# Fitting a helical minibinder to a STAS domain

The starting design is an 84-residue minibinder that lays its second helix across a STAS domain-containing protein from Chloroflexota.

Target sequence: MTDKLKITKTDGEVPVLHVAGHLDGETENMLVTEATALFNDGKKNLILELSQVDMISSAGLRAIHVIYKMFTQHPDTEKWQSEHAGETFKSPFMKLAQPSSQVHYVLSMAGFLQNIYIYPSLQEAIESFKI

Starting binder: MSLREIIIELFKEAKKEQEKIKGKTDKVNPDIFAIMLLKYEMQNPYIPEEEEKKIDKLIKIFGKRVDSEMFDRDEVLKILDKIN

Backbone model:
């Protein structure tokens, strides 16, 4: 059952979930469960590291969206737009790292590039949280 | 724009995405359509709660279908008419 997806965690101020394999309707709950545990443990920030994700379905994308909503505190929408006219809100809390070109295309098709920071390397994603 | 009009536009968008891979067809892959529905939710955080619930139901319905269970616009609209 779990052979299709493997999740490992790197602890730290910004936890990293390393996702490997197939992220689909059979496996997506594993990812949501790990992210929920981190959130309930008080973590405010999260990186999903995607370099070893082979395939992602609509169910996998929905799981990422669920985690996005869990970690992302949206500002008052009218206030945000009045202060940031012409800009799209991107989560400062939940970020993605190292998707393959195939996974990046699927994320783009789902519109994730507009609302989630995606970094080509894990180090860049980690450094994005430093002041 | 009404929810019905939104769904019709998302079906058209899904059709365009599929046509990049295949030739023209009136039937659309359910996973591609579920992705377009999710894209709409991602891009529109202001969707009224009642409309968001209906879109979520459609994502679940079409995300559970196997890829070979392609569908046309009339089927989508019939499903939309049945959900509360």
């Amino acid at each position: 059952m779990t052979d299709k997806l493997k999740i490992t965690k790197t602890d730290g101020e910004v936890p990293v979930l390393h996702v490997a394999g197939h992220l689909d309707g059979e496996t997506e709950n594993m990812l949501v469960t790990e992210a929920t545990a981190l959130f309930n443990d008080g973590k405010k920030n999260l990186i999903l590291e995607l370099s070893q994700v082979d395939m992602i379905s609509s169910a996998g994308l929905r799981a990422i969206h669920v985690i996005y909503k869990m970690f992302t505190q949206h500002p008052d929408t009218e206030k945000w737009q009045s202060e940031h006219a012409g800009e799209t809100f991107k989560s400062p809390f939940m970020k993605l790292a190292q998707p393959s070109s195939q996974v990046h295309y699927v994320l783009s098709m789902a519109g994730f590039l507009q609302n989630i920071y995606i970094y080509p390397s894990l180090q860049e994603a980690i450094e994005s949280f430093k002041i | 724009m009404s929810l019905r009009e939104i769904i019709i536009e998302l079906f058209k968008e899904a059709k365009k995405e599929q046509e990049k891979i295949k030739g023209k067809t009136d039937k659309v892959n359910p996973d591609i359509f579920a992705i377009m529905l999710l894209k709409y939710e991602m891009q529109n955080p202001y969707i009224p709660e009642e409309e968001e619930k209906k879109i979520d139901k459609l994502i679940k319905i079409f995300g559970k279908r196997v890829d070979s269970e392609m569908f046309d616009r009339d089927e989508v609209l019939k499903i939309l008419d049945k959900i509360n």

On helix 2 of the binder, I35, L38 and M42 cover a largely hydrophobic stretch of the target that includes L61, M109, A110 and F112. The binder's D31 hydrogen-bonds to target S58, its helix 1 reaches target M109, and its helix 3 passes target R62.

All structures and binding outcomes here are computer predictions, not measurements. Each candidate is made from, and compared with, the parent sequence, meaning the best design up to that point.

## The far end of helix 2 and the loops

How does a candidate with N29D and Y46F compare with the parent sequence in predicted affinity? It matches closely, and neither edit is kept. Binder position 29 lies in a loop and makes no lasting contact with the target in either form. Position 46, also in a loop, rests against target T77 as tyrosine or phenylalanine, so that contact appears not to need the hydroxyl.

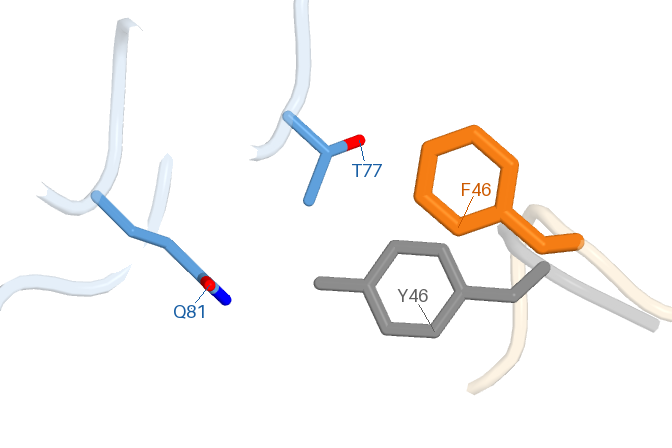
Y46F near target T77 and Q81, with the old side chain in gray, the new one in orange and target residues in blue. Here and below, any dashes link polar atoms that lie close in one sampled model; the text counts only contacts that most of the models share.

Does M42S push predicted affinity up or down? Neither, it seems, so the parent sequence stays. The binder's methionine stretches across target H65, Y68, F112, N115 and I116. Serine still touches F112, and forms hydrogen bonds to the backbone of target A110 and, through its own backbone, to target N115. These may offset the lost hydrophobic contact.

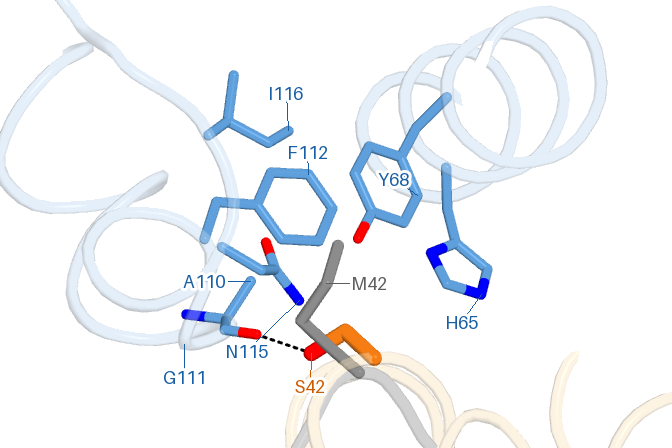
M42S among target H65, Y68, A110, F112, N115 and I116.

Is M42I a gain, a loss or neutral for modelled binding? A gain, and this candidate becomes the parent sequence. Isoleucine keeps only target H65 and F112 from methionine's wider reach, and the binder's Y46 leaves target T77. So why the improvement? A compact, branched side chain has less freedom to lose on binding, and may sit more snugly here than a long, flexible one.

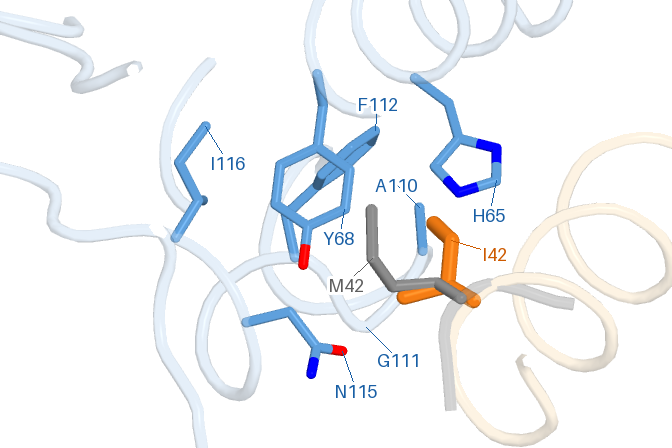
M42I beside target H65 and F112, with Y68, N115 and I116 also drawn.

## Helix 2 from target S58 to A110

Does D31N compromise predicted recognition of the target? Yes, and it is dropped. Near the start of helix 2, the binder's aspartate nestles against target S58 and hydrogen-bonds to both its side chain and its backbone. Asparagine keeps those bonds but loses the close packing. A charged carboxylate is generally a stronger acceptor than a neutral amide, which may explain the difference.

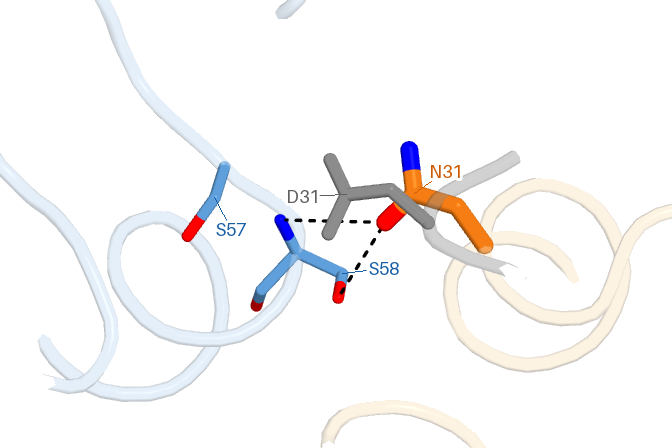
D31N next to target S57 and S58.

Is a candidate with I35L and L38Y expected to be a stronger binder? No, it is predicted to be far weaker, and is discarded. In the parent sequence, I35 sits against target S58, L61, M109 and A110, and L38 against target L61, R62 and H65. After the edits, the binder has no reliable modelled placement, so there are no new contacts to read. Reshaping the middle of the interface may spoil the fit, but this pair cannot tell us which edit is responsible.

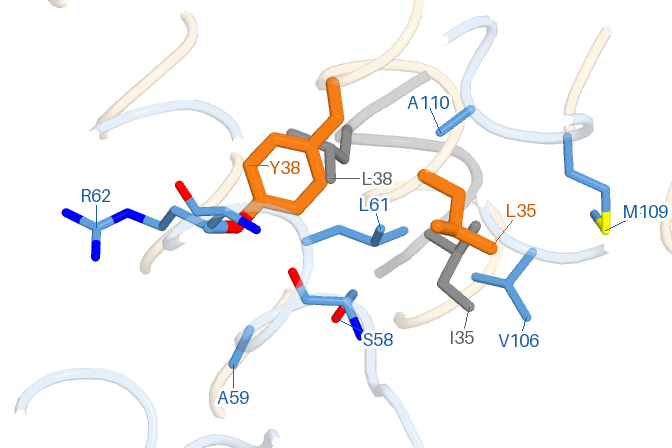
I35L and L38Y facing target S58, L61, R62, M109 and A110.

How do T25S and K39R together compare with the parent sequence? They outperform it in the prediction, and both are carried forward. Binder position 25, in a loop, stays clear of the target before and after. On helix 2, arginine keeps lysine's contact with target A110 and adds a hydrogen bond to the backbone of target M109. Its guanidinium group is well suited to a backbone carbonyl, making K39R the likelier contributor, though neither edit is tested alone.

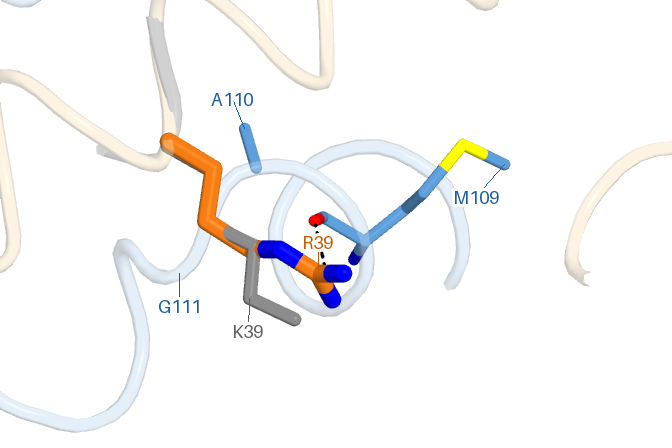
K39R alongside target M109, A110 and G111.

## Position 42 and helix 1

Do L10V and I42M move predicted affinity up or down? Down, so neither is kept. Binder position 10, on helix 1, does not engage the target with either side chain. Methionine at 42 regains target Y68, N115 and I116, while the binder's E41 hydrogen-bonds to target H65, its I59 meets target R62 and its D31 slips off target S57. The result fits the earlier preference for isoleucine, although L10V could contribute.

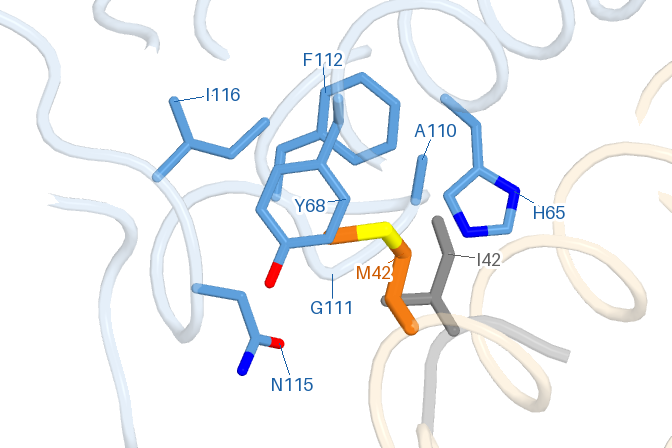
I42M surrounded by target H65, Y68, F112, N115 and I116.

Would you call I42S a predicted gain, loss or neutral change? A loss, and isoleucine stays. Serine again bonds to the backbone of target A110 and touches F112, but gives up target H65. Elsewhere, the binder's E17 gains a hydrogen bond to target Y105 and its L38 reaches target F112, without making up the difference. This is consistent with serine matching methionine earlier, since both fall behind isoleucine.

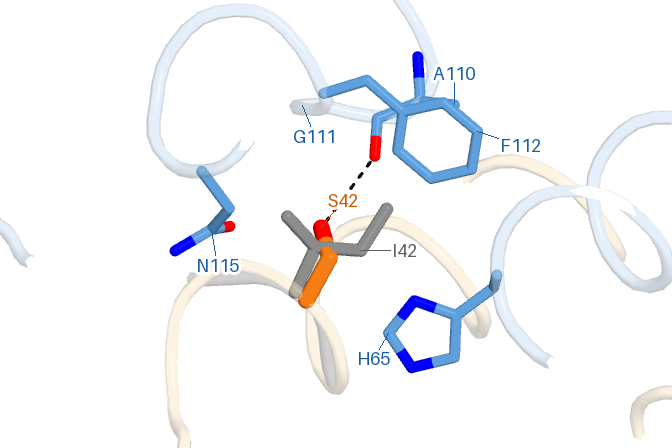
I42S near target H65, A110 and F112, with the old binder overlaid on the new pose.

Does K12E compromise recognition in the model? No, recognition is essentially unaffected, and the parent sequence is unchanged. This helix 1 position has no persistent contact with the target as lysine or glutamate, which is probably why even a charge reversal is tolerated.

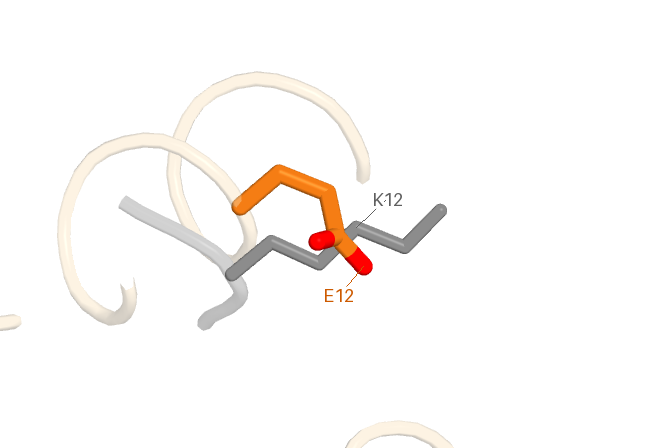
K12E, with no target residue close enough to be drawn.

## Around target S58 and R62

Is the A34P candidate a stronger binder by prediction? No, it is much weaker and is set aside. Alanine and proline both only graze target S58. The binder's E17 loses target M109, while its L38, I42 and I59 pick up target F112, N115 and R62, respectively. Those shifts hardly explain so large a drop. Proline lacks the backbone NH a helix uses for hydrogen bonding, so it may distort helix 2 between D31 and I35.

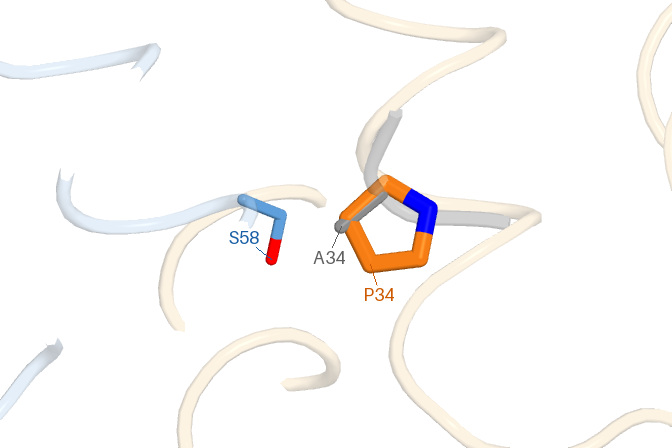
A34P beside target S58, with the old binder overlaid on the new pose.

How does L38Y alone compare with the parent sequence in predicted affinity? It falls far short, so leucine remains. The binder's leucine fits against target L61, R62 and H65, whereas the tyrosine candidate settles into no dependable pose. A bulky ring with a polar tip is probably too much for this space. L38Y could thus account for the earlier drop with I35L, whose own effect remains unknown.

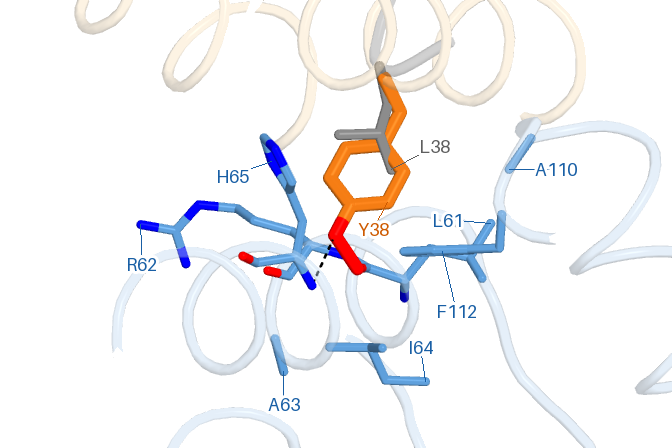
L38Y facing target L61, R62, H65 and F112.

Does I59A send predicted affinity up or down? Up, and this candidate is the new parent sequence. Position 59, on binder helix 3, only brushes target R62 before and after, so the informative changes lie nearby. The binder's E41 forms a salt bridge with R62, its positively charged K60 is no longer close to that arginine, and its L38 gains target F112. The smaller side chain may let the helices settle into a better charge arrangement.

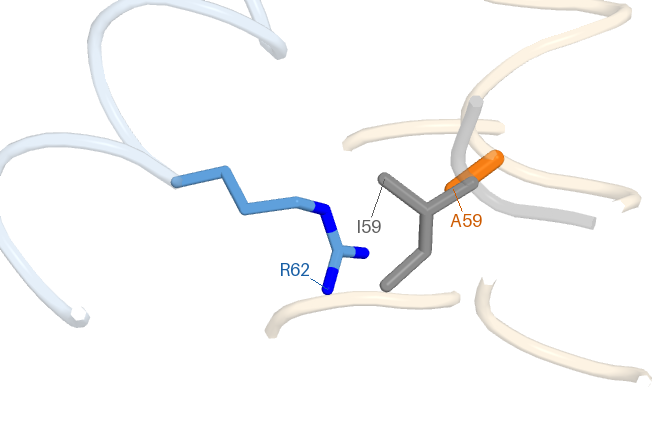
I59A next to target R62.

## Helix 1 and the far end of helix 2

Is E17M a gain, a loss or neutral for predicted binding? A loss, so glutamate is retained. Both side chains reach from binder helix 1 to lie against target M109, and the contacts offer no clear explanation. A hydrophobic neighbor on the target evidently does not guarantee that a more hydrophobic residue will help.

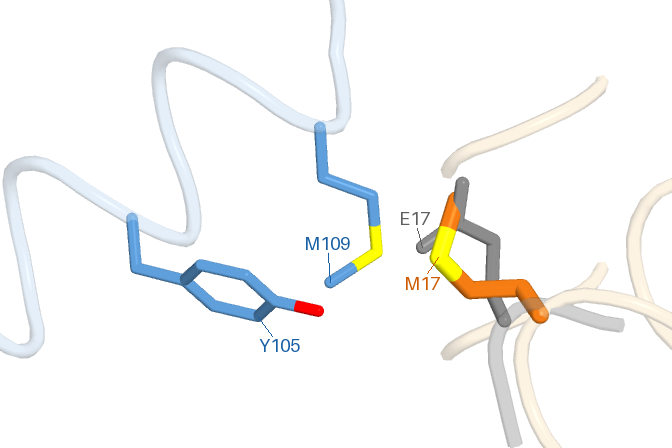
E17M near target Y105 and M109.

Do E17M and I42S together compromise predicted recognition? Yes, severely, and the pair is dropped. Binder position 17 still touches target M109, while serine at 42 keeps target F112 but trades H65 for hydrogen bonds with target A110 and N115. The binder's D31 loses target S57 and its M36 loses target M109, although its L38 gains target A110 and its Y46 gains target T77. Each edit has been unfavorable alone, so their costs plausibly add up.

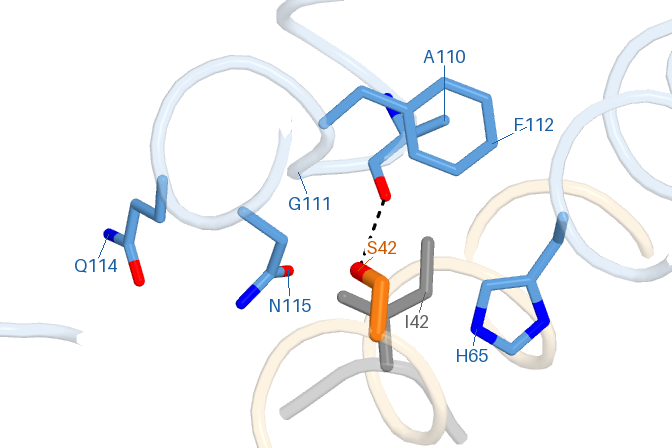
I42S among target H65, A110, F112 and N115.

Is a candidate with L10I and Q43N predicted to bind more strongly? No, about as well, and neither edit is adopted. Binder position 10 remains out of contact. On helix 2, Q43 no longer holds its starting hydrogen bond to target Q114 in this parent sequence, so shortening it probably costs little. Asparagine just skims target N115, which the binder's I42 now also touches.

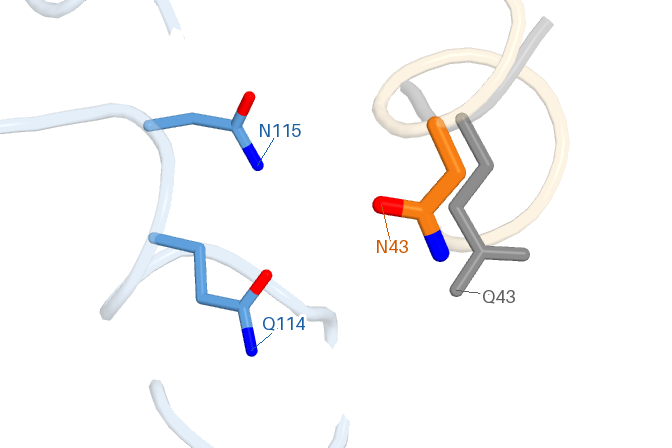
Q43N beside target Q114 and N115.

How does I21V compare with the parent sequence in the model? It is a close match, and the edit is not kept. Isoleucine on binder helix 1 has only a glancing contact with target Y105, and the shorter valine loses it. That contact seems to contribute little.

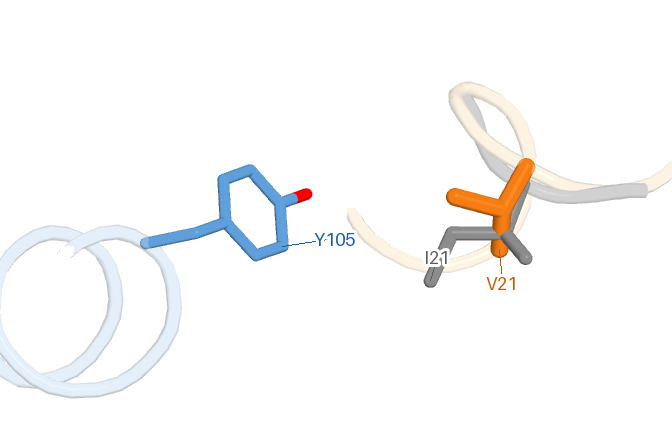
I21V near target Y105.

Does I42M on its own push predicted affinity up or down? Down, so isoleucine is kept. Methionine again adds target Y68, N115 and I116 to H65 and F112. The binder's R39 also meets target G111, its P45 meets target H74, and its Y46 bonds to the backbone of target P75. With no other edit involved, the comparison shows that a wider footprint need not improve predicted binding.

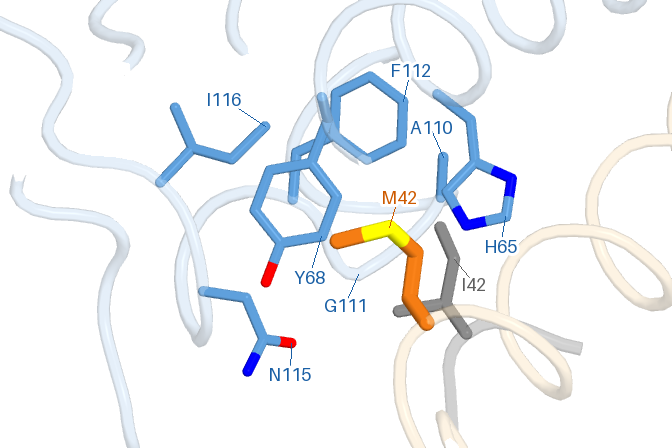
I42M among target H65, Y68, F112, N115 and I116.

## What this target wants

The best design carries T25S, K39R, M42I and I59A. It has a confidently modelled interface and is predicted to bind far better than the starting design.

Final binder: MSLREIIIELFKEAKKEQEKIKGKSDKVNPDIFAIMLLRYEIQNPYIPEEEEKKIDKLAKIFGKRVDSEMFDRDEVLKILDKIN

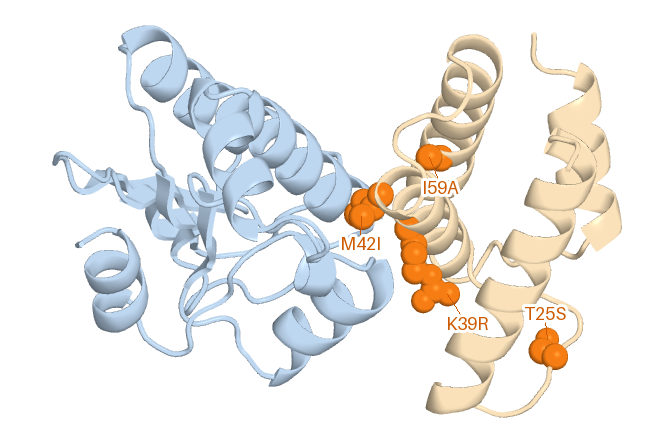
The final complex, with the target in pale blue, the binder in pale orange and the side chains that differ from the start as orange spheres.

The predictions favor an unbroken helix 2 with aliphatic side chains at its center. The binder's I35 and L38 cover target L61 and its neighbors, its M36 meets target M109, and its I42 sits against target H65 and F112. At 42, compact, hydrophobic isoleucine is preferred to both methionine and serine.

Around that core, the predictions favor aspartate at binder position 31 for target S58, and glutamate over methionine at 17. Arginine at 39 bonds to the backbone of target M109, though its benefit is seen only together with T25S. Near target R62, they favor a small residue at binder position 59, with the binder's acidic E41 and D56 forming salt bridges and its K60 out of the way.

The edits they most strongly disfavor are tyrosine at 38, proline at 34, and E17M combined with I42S. Extra contacts alone are a poor guide: on this target, predicted binding appears to depend more on how well helix 2 fits than on how far its side chains reach.